# A minibinder against a YbaK-like domain

The target is a YbaK/aminoacyl-tRNA synthetase-associated domain-containing protein from Hyphomicrobiales.

Target sequence: MPKTEADLMAFLAELGIAVSTIRHPPLYTVADSQALRGEIAGGHTKNLFLKDKKDNFFLVTVGEDAVVDLKQIHQLIGAASRVSFGKPEMLMELLGVTPGAVTVFGIVNDRENRVKLVLDKDLMDHSVINAHPLTNEATTSIAAADLIRFVEATGHDAAILKVSA

The binding site includes a target strand running from S84 to K87, with P88 just beyond it. Nearby lie the loop residues V67, V68, L70 and K71, while another region takes in Y28, V30, R37, K46 and E64.

The binder has 83 residues. Its third helix lies against the target's L70 and F85, and its strands and loops reach toward P88 and V30.

Starting binder: MELTDKDVEEVFLELLRRNPGEMVTARVVLAEVRRRFPDQDKDAYLDALEDAILELVGRGVYEHLYDEEVGDFDEGRGLRPIR

Predicted starting complex, target first:
């Protein structure tokens, strides 16, 4: 069973990580989140669920408006080939979310470390990061340092790479 | 005439321009691409589609969406301007 928002909040609380969460109507697209952007401070995220031809999976978290050379990103993130977008079935299996709710917090569901998380250097220059807490009906604000602590507590390395242009 | 990813990209952009602010699905793009570039290998259409989507999403001005009413993953993918 995929972890719920409540499970995520309990996980964060156990780590001593304070967050703030704002409720809103479901945000299915980046465009839907744009109306909310001006009301919430910090770096707003977009999450790219990618795979290579060897079925190595990557979650690449960048700023909402980031320019990323996706045709060459494999060289930066250590993929075995050029990447393609991962299918929704694998997204649910590995990260426990649907396409409208892809989030860095989804890494909590990857118990076998099948997904390599990459955080964009420019995104992580923000002191606060905004992401969906496993639902597209809310946005959670977390300190960038605490996001790293969260990622490490899930058993993943927080690779911070300059993947945006 | 051999299909390239630039050909698919151009069709995507033409349809996005004709339908301002609306999602353009790969189903509609591929229908037009097949009309303009008939007799390609099946994998050639899908490979060119993937590369075009990667290019356009990477520009940071289009969002990658899924139309759940289209039952096929490849054809159900779509793009819409972020702003």
């Amino acid at each position: 069973m995929p972890k719920t928002e409540a499970d995520l909040m309990a996980f964060l609380a156990e780590l001593g990580i304070a967050v703030s969460t704002i409720r809103h109507p479901p945000l299915y697209t980046v465009a839907d989140s744009q109306a909310l952007r001006g009301e919430i401070a910090g770096g707003h995220t977009k999450n790219l669920f990618l795979k290579d031809k060897k079925d190595n999976f990557f979650l690449v978290t960048v700023g909402e408006d980031a320019v990323v050379d996706l045709k060459q990103i494999h060289q930066l993130i250590g993929a075995a080939s050029r990447v393609s977008f991962g299918k929704p079935e694998m997204l649910m299996e590995l990260l426990g979310v649907t396409p409208g709710a892809v989030t860095v917090f989804g890494i909590v569901n990857d118990r076998e470390n099948r997904v390599k998380l990459v955080l964009d250097k420019d995104l992580m220059d923000h002191s606060v990061i905004n992401a969906h807490p496993l639902t597209n009906e809310a946005t959670t604000s977390i300190a960038a340092a605490d996001l790293i602590r969260f990622v490490e507590a899930t058993g993943h390395d927080a690779a911070i790479l300059k993947v945006s242009a | 005439m051999e299909l390239t990813d630039k050909d698919v990209e151009e069709v995507f952009l033409e349809l996005l321009r004709r339908n301002p602010g609306e999602m353009v699905t790969a189903r509609v793009v591929l229908a037009e691409v097949r009309r303009r570039f008939p007799d390609q290998d099946k994998d050639a259409y899908l490979d060119a589609l993937e590369d075009a989507i990667l290019e356009l999403v990477g520009r940071g001005v289009y969002e990658h969406l899924y139309d759940e009413e289209v039952g096929d993953f490849d054809e159900g993918r779509g793009l819409r301007p972020i702003r």

All structures and outcomes here are computed, so statements about binding reflect predictions and no measurements. Each variant is built on and compared with the current lead, initially the starting design.

## Helix 3 and its neighbours

G58I/R83H ranks far lower. In the current lead, G58 of helix 3 forms a backbone-to-backbone hydrogen bond with target V68, while the binder's terminal R83 touches target Q34 and pairs with D65. The variant has no reliable pose, so its contacts cannot be read. A branched side chain at 58 may obstruct the close backbone approach, but either substitution could be responsible.

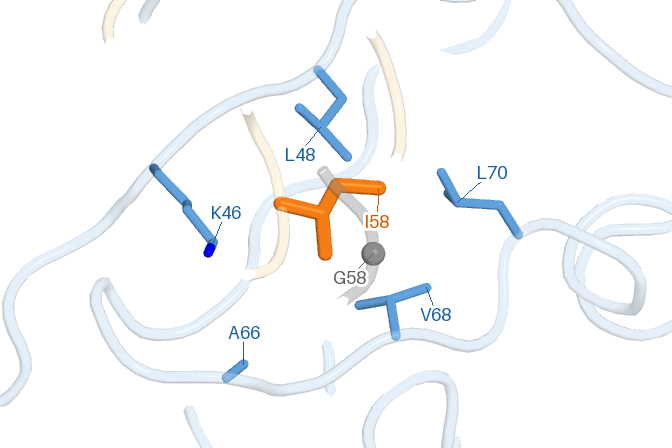
G58I near target V68 and L70, with the old side chain in gray, the new one in orange and target residues in blue. These views use one predicted model apiece and draw its polar contacts as dashes; a bond that most other predictions lack is treated as absent in the text.

With R59V, predicted affinity falls sharply. This helix 3 position only grazes target V67, whether it holds arginine or valine, so the contacts do not explain the loss. Valine's low helix propensity is one possible contributor.

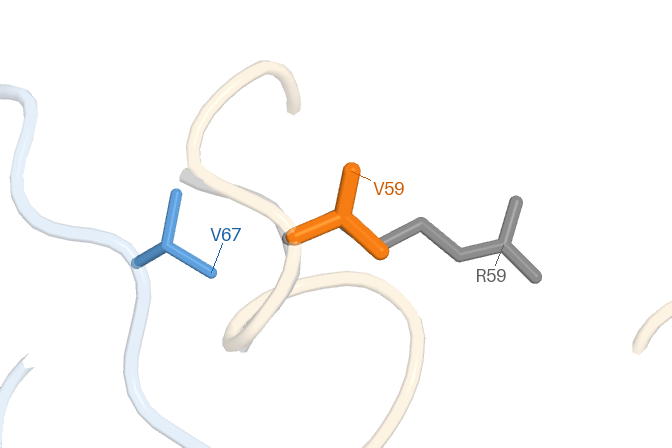
R59V beside target V67.

E50D/R80M leaves predicted binding about level, and the current lead stays. E50, in helix 3, rests on target S84 and hydrogen-bonds to the F85 backbone, whereas the shorter aspartate hardly reaches S84. In strand 2, methionine gives up R80's hydrogen bond to target T29. Neither bond appears essential here.

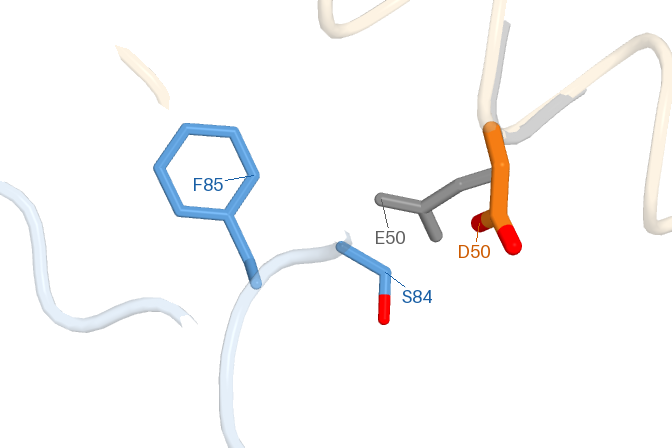
E50D near target S84 and F85.

E50W/H64M is a much poorer predicted binder. Tryptophan lies against target F85 but loses the glutamate's S84 contact and backbone hydrogen bond. Methionine in strand 1 touches F85 as histidine did, and binder R80 gains packing against target T29. Since aspartate at 50 is tolerated without that bond, the indole's bulk or the loss of histidine seems a likelier cause.

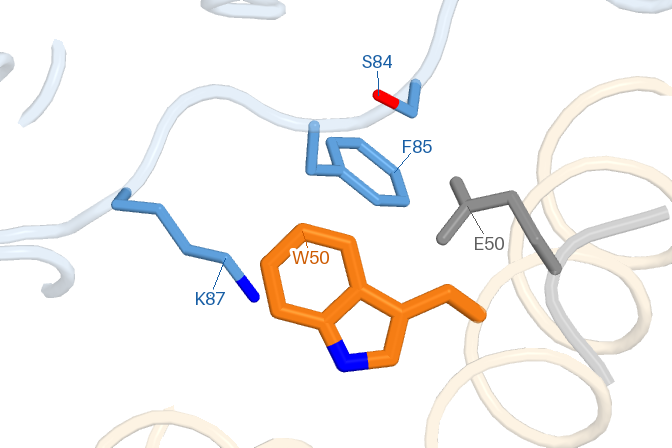
E50W beside target S84, F85 and K87.

## The binder's loops and backbone contacts

F73W is predicted to boost binding and becomes the current lead. Phenylalanine in this binder loop lies against target K87 and P88. Tryptophan keeps those contacts and extends to F85, so the larger ring probably helps by covering more nonpolar surface.

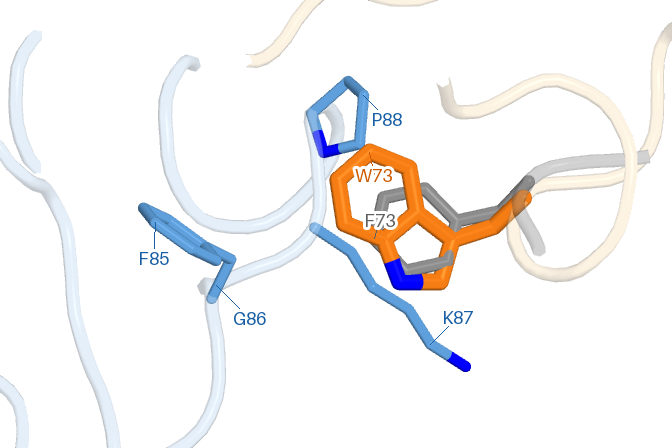
F73W alongside target F85, G86, K87 and P88.

I53M/I82R ranks higher and is carried forward, together with W73. In helix 3, methionine only brushes target F85, against which isoleucine was packed. In the terminal loop, position 82 leaves target V30 and Q34 to lie against K46 and form a salt bridge with E64, despite the nearby positive charge of R37.

Elsewhere, binder D51 gains contact with target K71, L65 meets target P99, and R83 hydrogen-bonds to the target's Y28 backbone. The salt bridge is a plausible source of the gain, although the two substitutions are not tested separately.

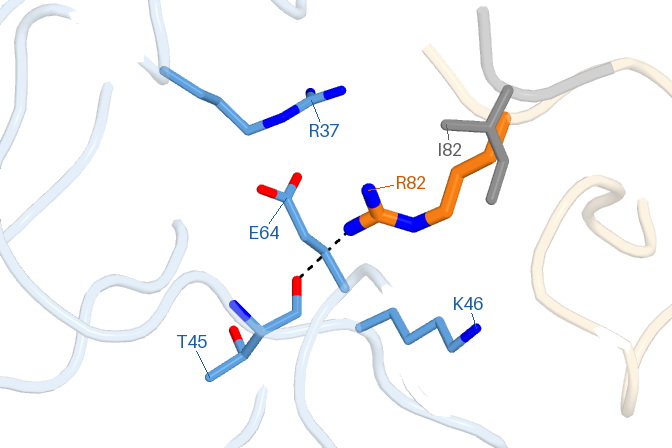
I82R near target R37, K46 and E64, with the old binder superimposed on the new pose.

G58A makes predicted affinity fall steeply. Alanine touches target L70, but the backbone hydrogen bond to V68 disappears, as does binder R83's bond to target Y28. Even a methyl group seems enough to hold the backbones apart, which would also fit the earlier isoleucine variant.

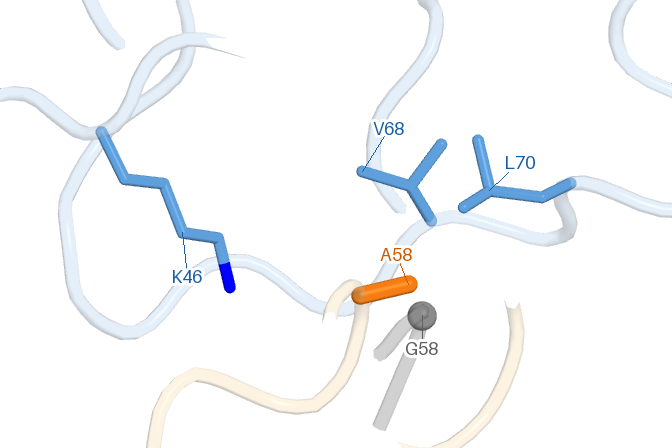
G58A near target K46, V68 and L70.

R83Q ranks about the same and is not retained. Arginine lies against target Y28 and bonds to its backbone, while its own backbone bonds to target R37. Glutamine keeps the R37 bond, spreads over L27 to T29, and bonds to T29 and S33. This end of the binder apparently accepts alternative polar arrangements, and the extra contacts bring no clear gain.

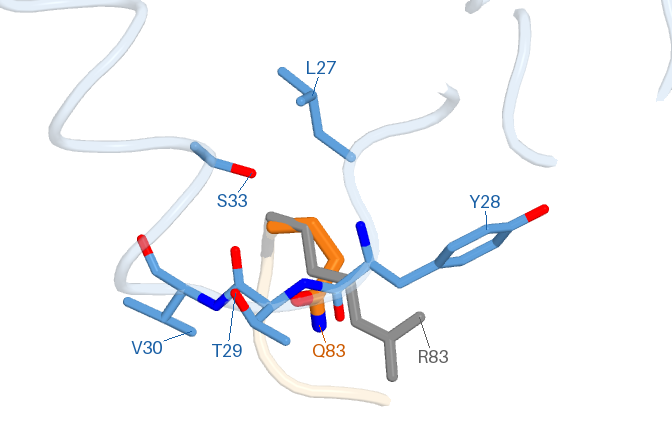
R83Q among target L27, Y28, T29, V30 and S33.

## Around the target's F85 and P88

Y66R/R77E is predicted to diminish binding. Arginine in strand 1 still touches target P88, though it lacks tyrosine's flat ring. In strand 2, glutamate loses R77's marginal contact with target F85. Binder W73 also loses its F85 contact and E50 its bond to that backbone, suggesting that the pair disturbs the surrounding packing.

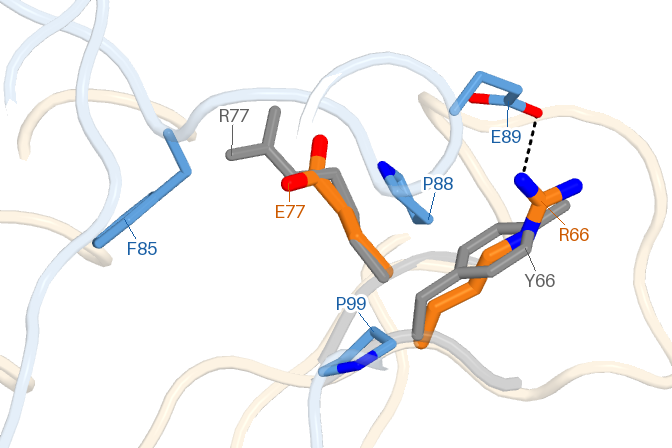
Y66R/R77E near target F85, P88, E89 and P99.

W73Q is a poorer predicted binder. Tryptophan now covers the target from F85 through P88, and glutamine exchanges all of this for a hydrogen bond to E89. Binder E50 again loses its backbone bond. A polar contact seems an inadequate replacement for broad aromatic packing.

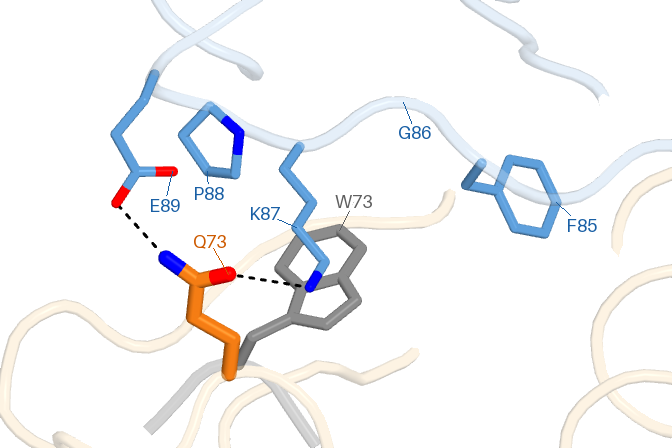
W73Q beside the target stretch from F85 to E89.

With W73F/R82V, predicted affinity falls. Phenylalanine retains only target K87 and P88, while valine trades the K46 contact and E64 salt bridge for V30. The binder's L65 also leaves target P99, and its R83 leaves Y28. The earlier comparison at 73 already favors tryptophan, so the cost of valine itself is uncertain.

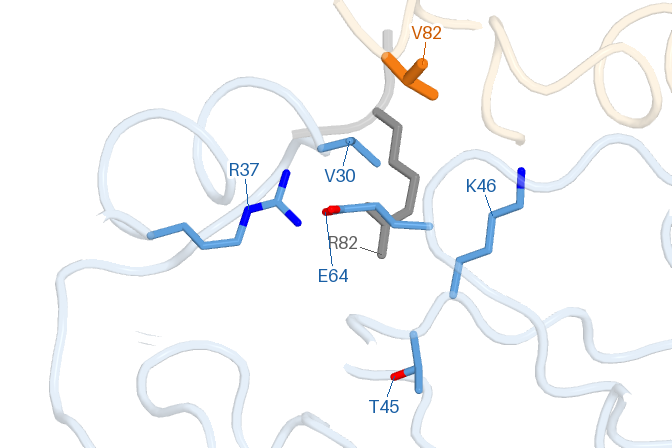
R82V near target V30, R37, K46 and E64.

## The helices by target L70 and K71

V57M/R59L ranks much lower. In helix 3, V57 touches both target L70 and F85, but methionine keeps only F85. Leucine at 59 merely skims target A66 and V67, and the L65 contact with target P99 and R83 bond to target Y28 are lost. Compact valine may fit better at 57, yet replacing R59 alone was also very costly and could account for this result.

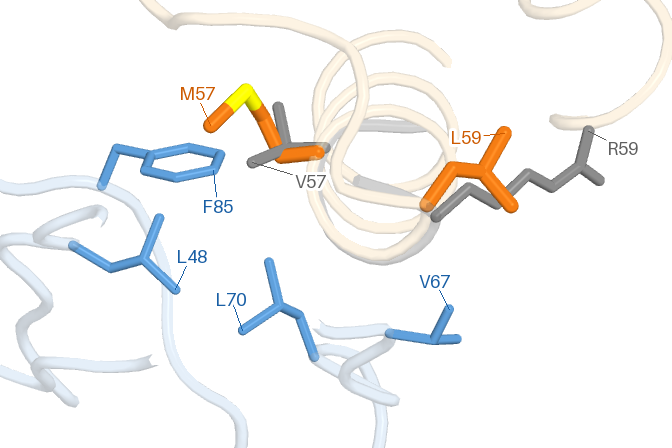
V57M/R59L near target L48, V67, L70 and F85.

L54Y is predicted to diminish binding greatly. Leucine in helix 3 nestles among target L70, V83 and F85. Tyrosine keeps L70 and F85, reaches K71 and S84, and hydrogen-bonds to the V83 backbone. However, binder E50 loses its hold on target S84 and F85, and W73 leaves G86. The ring is probably too large to fit without displacing its neighbours.

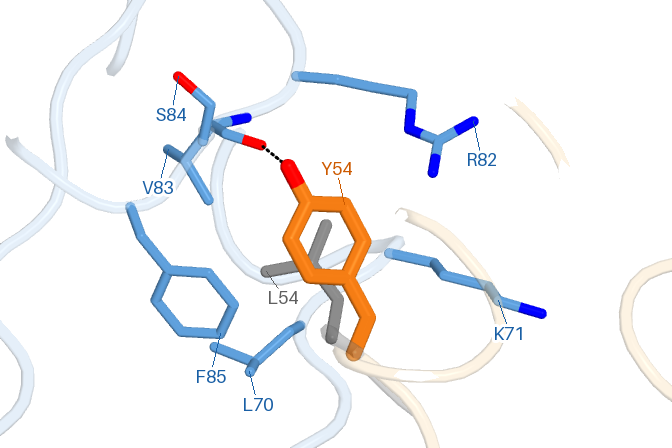
L54Y among target L70, K71, V83, S84 and F85.

D5V/M53W is a far poorer predicted binder. Valine in helix 1 removes D5's salt bridge to target K71, while tryptophan at 53 gets no more purchase on F85 than methionine. Binder Y66 shifts from target P88 to P99, which L65 leaves, and W73 loses G86. A new salt bridge between binder D74 and target K87 does not compensate. Lost charge pairing, added bulk or both may be responsible.

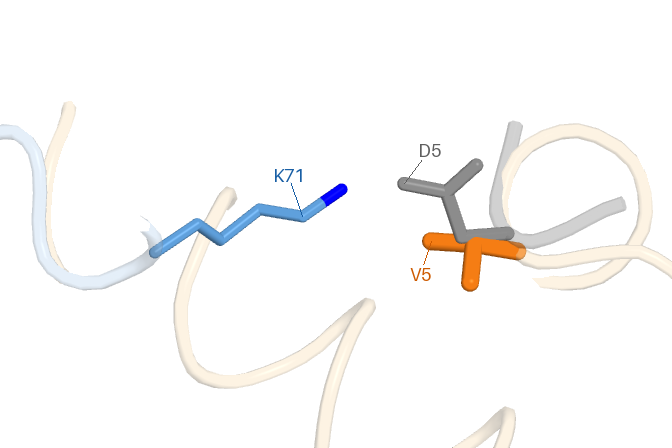
D5V beside target K71.

## The loop facing target V30 and E64

W73F/R82L ranks lower. Phenylalanine again gives up target F85 and G86, and leucine, like valine, settles on V30 in place of K46 and E64. Binder E63 and L65 pick up contacts around target T29 and V30, resembling the starting design, while the contacts gained with I53M/I82R disappear. This suggests that position 82 influences the binder's placement, though the change at 73 prevents assigning the loss to it.

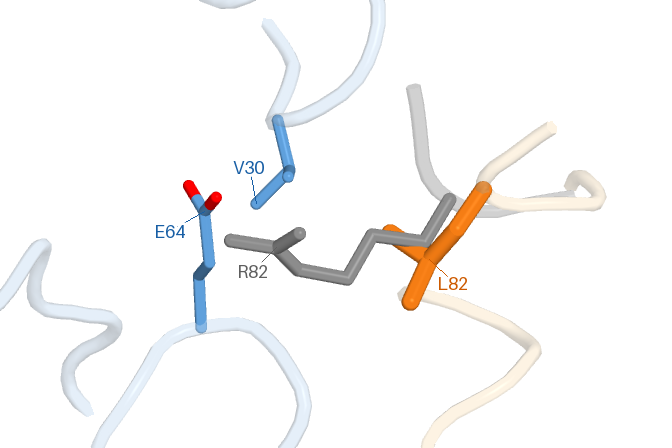
R82L near target V30 and E64, with the old binder overlaid on the new pose.

## What this target wants from a binder

The best design carries I53M/F73W/I82R. It ranks far above the start and has a confidently predicted interface.

Final binder: MELTDKDVEEVFLELLRRNPGEMVTARVVLAEVRRRFPDQDKDAYLDALEDAMLELVGRGVYEHLYDEEVGDWDEGRGLRPRR

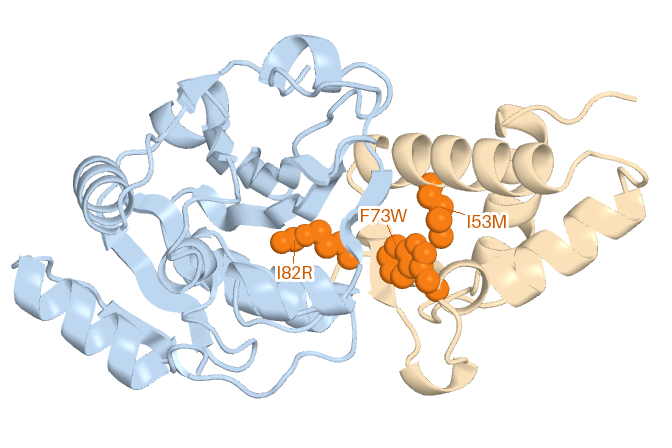
The final complex, with the target in pale blue, the binder in pale orange and side chains that differ from the start as orange spheres.

The predictions favor a close fit between helix 3 and the target's L70 and F85. That means leucine at binder position 54, probably valine at 57, and glycine at 58 so that the backbone can bond to target V68. They also favor tryptophan at 73, covering the target from F85 to P88, over phenylalanine or glutamine.

Around this core, they support arginine at 82 facing target E64, aspartate at 5 facing K71, and H64 and Y66 against target F85 and P88, although each preference rests on paired substitutions. R59 is worth keeping even though its contacts do not show why. Position 83 accepts arginine or glutamine, and 50 appears to accept either acidic residue.

The predictions argue against any side chain at 58, against tyrosine at 54 and, less certainly, against tryptophan at 50 or 53. On this surface, a new contact is a poor trade when it disrupts the packing already in place.